Reshaping an antibody interface against the toxin RelE

The starting design was an antibody Fv set against a mostly helical patch near the N-terminus of the bacterial toxin RelE. Every structure and every effect on binding described here was computed, not measured.

Target: MRIIAVKNLKEFWERHPQAKNSLKSWHDETKKANWNNTQDIKKRYIRADFLKNNRVIFDISGNRCRLVVEINYNFKIVFIKFIGTHKEYEEIDPEMINEY

Starting design: VH: EVQLQESGPSLVKPSQTLSLTCSVTGDLSEFDDTSWIRKFPGNKLEYMGYITNEGITFYHPSLKSRISITRDTSKNQYYLQLNSVTTEDTATYYCARDQMKYWGQGTSVTVSS VL: DIVLTQSPATLSVTPGDSVSLSCRASQSISDYLHWYQQKSHESPRLLIKYTTQSVSGIPSRFSGSGSGTDFTLSINSVETEDFGMYFCQQRKRKPYTFGGGTKLEIK

Folding the sequences together gives this model.
Amino acid sequence: MRIIAVKNLKEFWERHPQAKNSLKSWHDETKKANWNNTQDIKKRYIRADFLKNNRVIFDISGNRCRLVVEINYNFKIVFIKFIGTHKEYEEIDPEMINEY
Amino acid sequence: EVQLQESGPSLVKPSQTLSLTCSVTGDLSEFDDTSWIRKFPGNKLEYMGYITNEGITFYHPSLKSRISITRDTSKNQYYLQLNSVTTEDTATYYCARDQMKYWGQGTSVTVSS
Amino acid sequence: DIVLTQSPATLSVTPGDSVSLSCRASQSISDYLHWYQQKSHESPRLLIKYTTQSVSGIPSRFSGSGSGTDFTLSINSVETEDFGMYFCQQRKRKPYTFGGGTKLEIK
């Protein structure tokens, strides 16, 4: 997959260094992945949540980090829409957020 | 380690376009953006905008109608264009990278007839 | 836009003194507050990121504290190379903004 707005991963792990390795692993795995549908994601990320508008929520770094993406399966693009702590995630609408 | 250097004209006439180049060398990360910042006479700093490695831009709302930030990834060069300049655009212009950890030396630009 | 108010505007000290510089935000910015030093004829230098985080190559006499709207840069035992301008910056909300600066000068 091609990943868009990857600078936001670094901005988050610089605030939360304990998440760095897990986010880099997610990035590297996703960059090599070829997701055609939600089932391809669920096979690897069993706790991922699937929302309308092709949005997916990943739990990263032992639930310390919530990552919201929007996926275009036809063009193989992953758009990063939000990354934050569990507390920060509670303050947003994951279906509508577009801070990036 | 990253090194940045700004280049371009030191004098621009009012109503013209200011064009600056930021040349970047060193260990570049795909997770970084490149930012433009200016310092006015009187030590006031303004964040102008950024461009990401993917080409996503942000512009300060007060500049949005006049500013363009572009890049040439093959040359590791980043470009600032500011249209319709006035004397109020007289400043030292900086590029910066890695969340403004690394800065260029700055280039002084005077807008005068 | 989030306004950052720095105080005092000028701080005159003798080398060896310990000082604190204030930055106040017009609304909460959590911990998204960064500190820069700028000496005459030099580029800004990042001192502290995210309110308290050290930056590689910055002397340990620089430290940051605060949260929300009230932030402090502390310099323990000022050295002669520390004189210059100090700016705070917020990166919580776009557009990112800087404070007006504090000049640290020799008494």

Residues are numbered sequentially along each chain. Heavy-chain E30, D32, D33 and D98 formed salt bridges with the target's K31, K10, K7 and K10, respectively, while the light chain met target E11, E14 and R15. Each candidate carried a mutation of the working design, the best one so far, and was compared with it.

Per the model, heavy-chain F31Y in CDR-H1 moved binding upward. The phenylalanine had rested against target V6, K10, W13 and H27. Tyrosine kept all of this packing and added a hydrogen bond to H27, the likely source of the gain. This candidate became the working design.

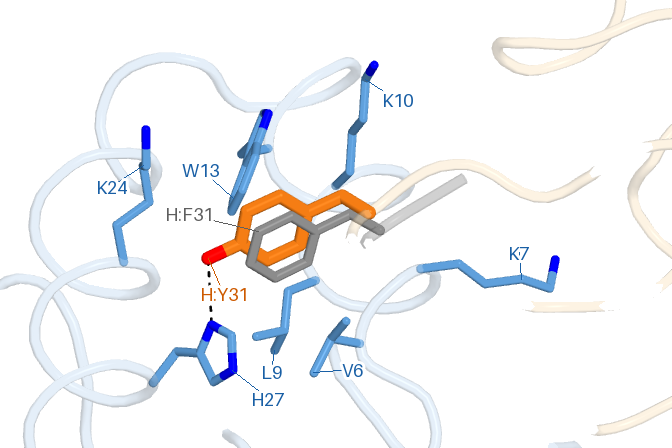
Heavy-chain F31Y near target V6, K10, W13 and H27, with the old side chain gray, the new one orange and target residues blue. Only one of the repeated predictions is pictured each time, with dashes for its possible hydrogen bonds; only those that persist from model to model count as bonds in the text.

With heavy-chain E54D in CDR-H2, the binder was predicted to hold the target less firmly. Glutamate had packed against target I4 and A5 and hydrogen-bonded to the V6 backbone. Aspartate bonded to the A5 backbone instead and lost the packing. The charge was unchanged, so the shorter reach was probably responsible.

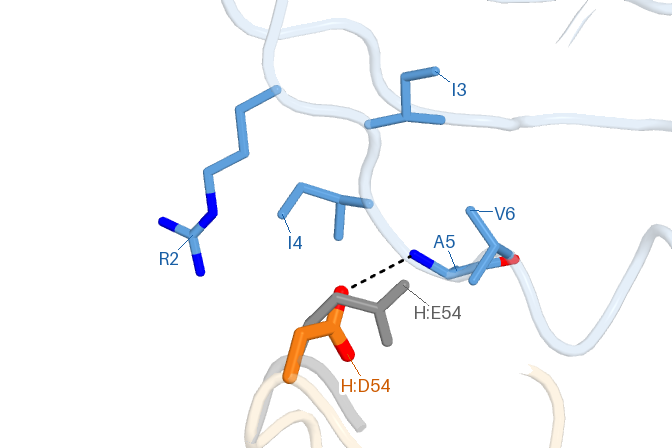
Heavy-chain E54D beside target R2 through V6.

In the modelled complex, the heavy-chain E30N variant bound less favorably than the working design. This CDR-H1 glutamate had formed a salt bridge with target K31, whereas asparagine, shorter and neutral, only grazed target V6.

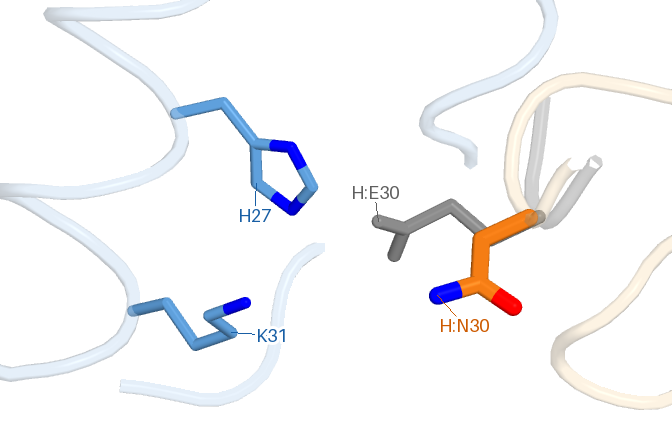
Heavy-chain E30N with target H27 and K31.

At the same position, heavy-chain E30Q decreased the predicted affinity. Glutamine has the length of glutamate, yet it merely brushed target V6, H27 and K31. The two amides together suggested that the negative charge was what mattered, and E30 stayed.

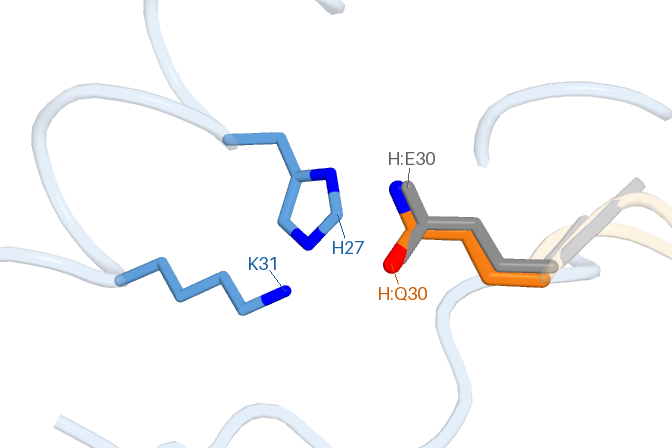
Heavy-chain E30Q with target H27 and K31.

After heavy-chain Y50R in CDR-H2, computed binding fell sharply. The tyrosine had packed against target K7, and arginine put a positive charge beside that lysine instead. Heavy-chain T52 also lost its contact with K7. Repulsion and lost packing probably both contributed.

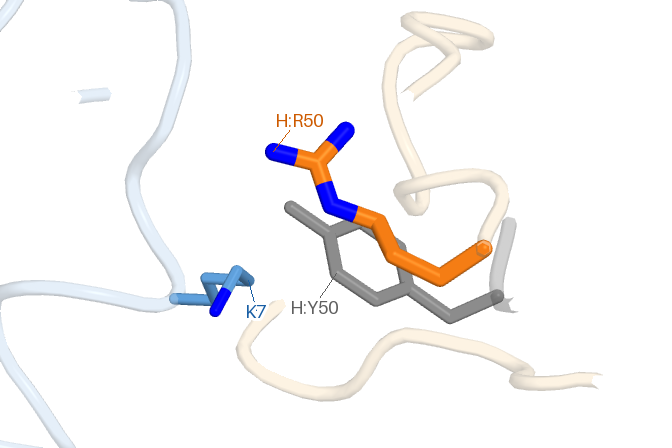
Heavy-chain Y50R next to target K7.

With light-chain Y50W in CDR-L2, the modelled binder held the target about as firmly as before. Tyrosine had lain against target E14 and R15. Tryptophan did too, adding packing against E11 and a hydrogen bond to E14. The extra contacts brought no clear gain, so tyrosine was retained.

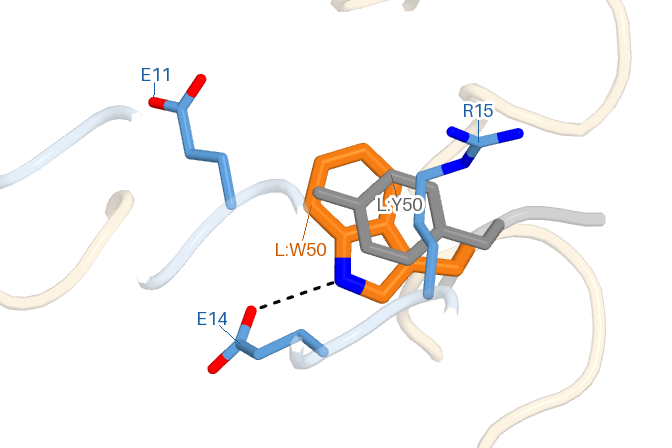
Light-chain Y50W among target E11, E14 and R15.

The heavy-chain Q99R variant, altered in CDR-H3, was computed to bind far less favorably. Glutamine had packed against target E11 and hydrogen-bonded to E14. Arginine packed against K10 and E11 and formed a salt bridge with E14. These contacts look attractive and do not explain the loss, although a bulky cation may have been hard to accommodate beside K10.

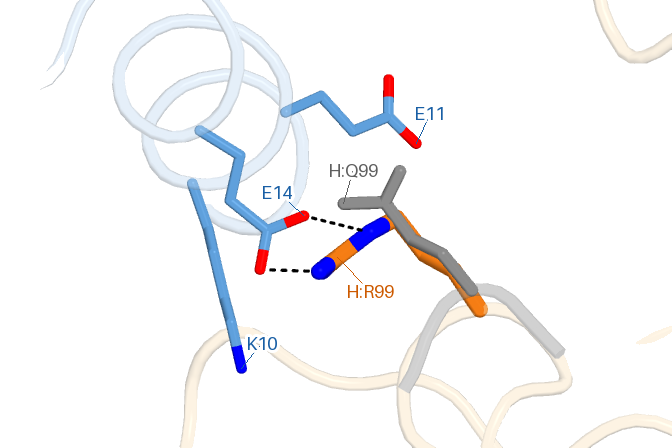
Heavy-chain Q99R among target K10, E11 and E14.

Back in CDR-H1, heavy-chain D33I lowered the expected affinity. Aspartate had packed against target K7 and formed a salt bridge with it, while lying near the like charge of target E11. Isoleucine kept only the packing. The salt bridge was apparently worth more than relief from that repulsion.

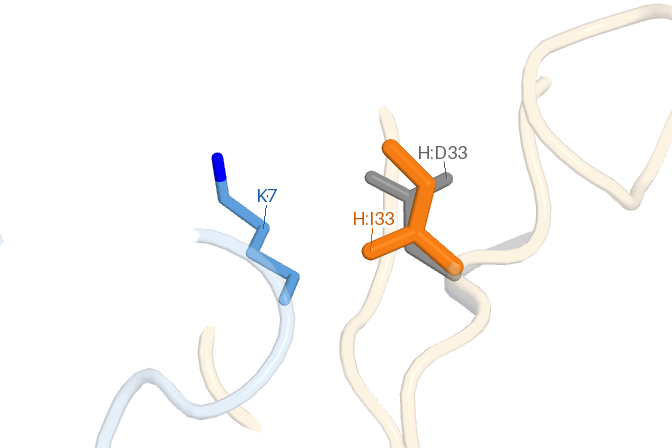
Heavy-chain D33I next to target K7.

Per the model, heavy-chain Y31V sent binding steeply downward. Valine still touched target V6, K10 and W13, but lost both the packing and the hydrogen bond that tyrosine had made with H27. A small branched side chain seemed unable to span this site.

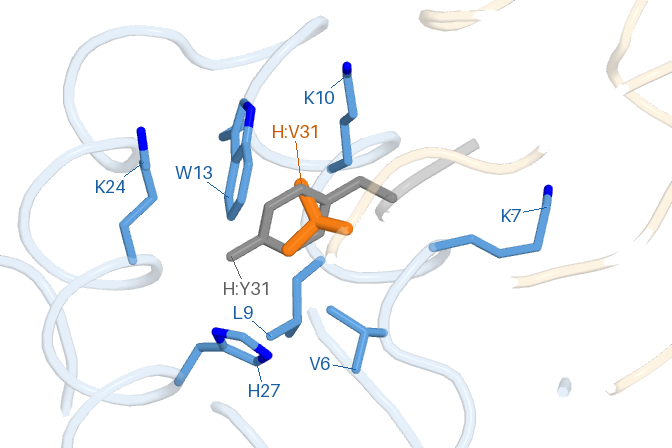
Heavy-chain Y31V with target V6, K10, W13 and H27.

With heavy-chain Y31I, the predicted hold on the target was much weaker. The model could not place this variant reliably, so no new contacts could be compared with those of tyrosine. Isoleucine is larger than valine but still lacks a flat ring and a hydroxyl, suggesting that hydrophobicity alone was insufficient.

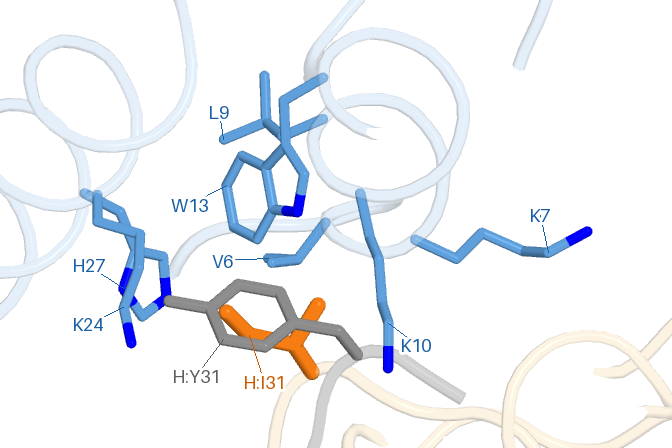
Heavy-chain Y31I with target V6, K10, W13 and H27.

In the modelled complex, the light-chain R93Y variant bound about as favorably as the working design. This CDR-L3 arginine had formed a salt bridge with E99, near the target's C-terminus, and tyrosine made no consistent contact. That ion pair apparently contributed little, but with nothing gained, the arginine remained.

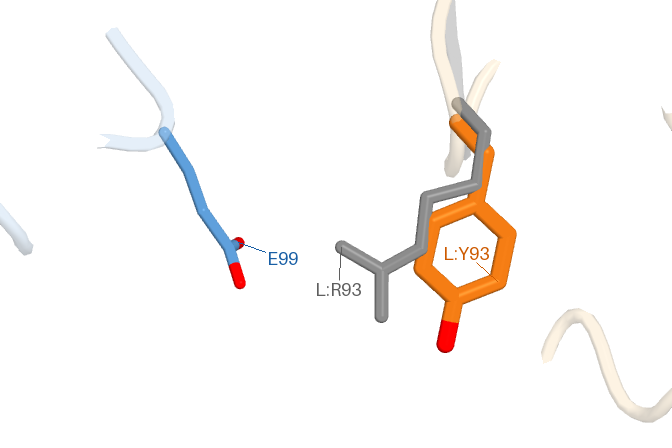
Light-chain R93Y with target E99.

Heavy-chain Y31K greatly decreased the predicted affinity and left the binder's position on the target uncertain. Lysine removed the ring that had lain against target V6, K10, W13 and H27, and would have brought a positive charge near K10. Repulsion may have contributed, but the similar losses with valine and isoleucine pointed to the missing ring as the common cause.

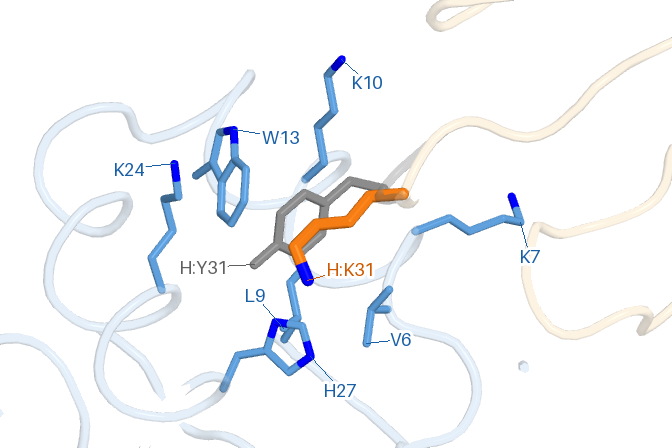
Heavy-chain Y31K, laid onto the earlier design's pose, with target V6, K10, W13 and H27.

After light-chain S30I in CDR-L1, computed binding moved neither clearly up nor down. Serine and isoleucine both just skimmed target R15. At this edge of the interface, a larger hydrophobic side chain seemed to find nothing more to pack against, and serine was kept.

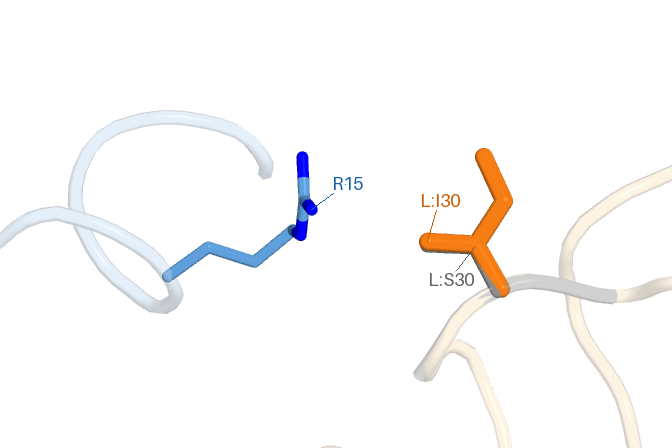
Light-chain S30I near target R15.

With heavy-chain D33K, the binder was expected to hold the target far less firmly. No dependable arrangement of the complex emerged. Reversing the charge might have suited target E11, but it removed the salt bridge to K7 and would have set one lysine against another.

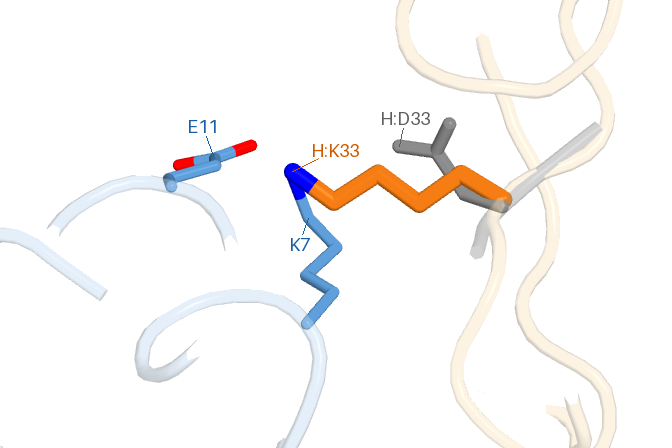
Heavy-chain D33K, laid onto the earlier design's pose, with target K7 and E11.

In the modelled complex, the heavy-chain D98G variant bound more favorably than the working design. This CDR-H3 aspartate had formed a salt bridge with target K10 but also sat near the negative charge of E14. Glycine gave up both interactions and made only faint contact with K10, which kept its salt bridge to heavy-chain D32 and gained a hydrogen bond from heavy-chain Q99. Elsewhere, heavy-chain E30 gained packing against target H27, and E54 a backbone hydrogen bond to target R2. Less repulsion or more freedom in the loop may have helped, though the contacts could not separate the two. The mutation joined the working design.

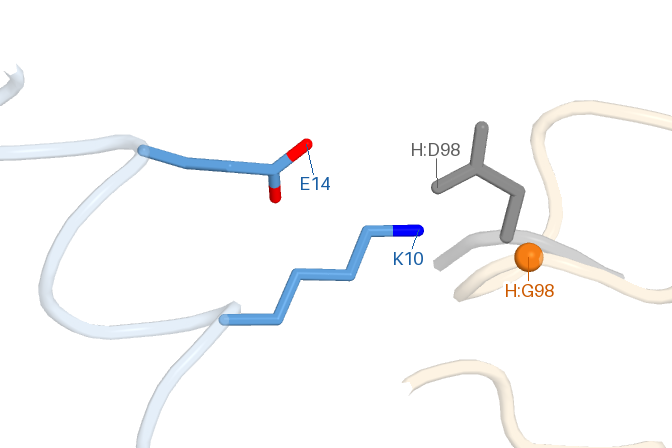
Heavy-chain D98G with target K10 and E14.

Heavy-chain D33Q sharply reduced the predicted affinity, and the model found no trustworthy placement for the variant. Glutamine is polar but cannot form the salt bridge that aspartate made with target K7. Every replacement tried here removed the negative charge and fared worse, although why glutamine cost more than isoleucine was unclear. D33 stayed.

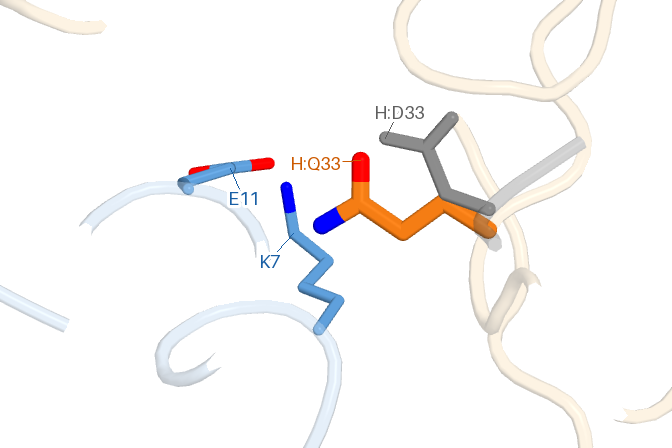
Heavy-chain D33Q, laid onto the earlier design's pose, with target K7 and E11.

The best design overall carried heavy-chain F31Y+D98G. It was predicted to bind far better than the starting design, with a confidently modelled interface.

Final design: VH: EVQLQESGPSLVKPSQTLSLTCSVTGDLSEYDDTSWIRKFPGNKLEYMGYITNEGITFYHPSLKSRISITRDTSKNQYYLQLNSVTTEDTATYYCARGQMKYWGQGTSVTVSS VL: DIVLTQSPATLSVTPGDSVSLSCRASQSISDYLHWYQQKSHESPRLLIKYTTQSVSGIPSRFSGSGSGTDFTLSINSVETEDFGMYFCQQRKRKPYTFGGGTKLEIK

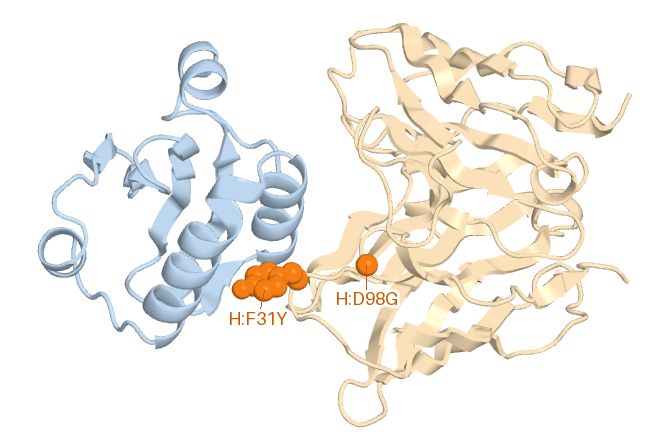
The final complex, with the target pale blue, the binder pale orange and the side chains that differ from the start as orange spheres.

Against this face of RelE, the predictions favor an aromatic ring at heavy-chain 31, preferably tyrosine, lying against target V6, K10, W13 and H27 and hydrogen-bonding to H27. They favor acids at heavy-chain 30 and 33 to meet target K31 and K7, tyrosine at heavy-chain 50 against K7, and the reach of glutamate at heavy-chain 54 toward target A5 and V6. In CDR-H3, near the mixed charges of target K10, E11 and E14, they prefer neutral residues: glycine at 98 and glutamine at 99.

On the light chain, either tyrosine or tryptophan at 50 suits target E14 and R15, while positions 30 and 93 tolerated the changes tried. Heavy-chain D32 and light-chain D31, Y32 and K49 also support the modelled interface but were never varied. The predictions argue against aliphatic residues at heavy-chain 31, neutralizing heavy-chain 30 or 33, and placing positive charges near target K7 and K10. They also caution against judging a salt bridge in isolation: one candidate gained one and fared much worse, while another lost one and improved.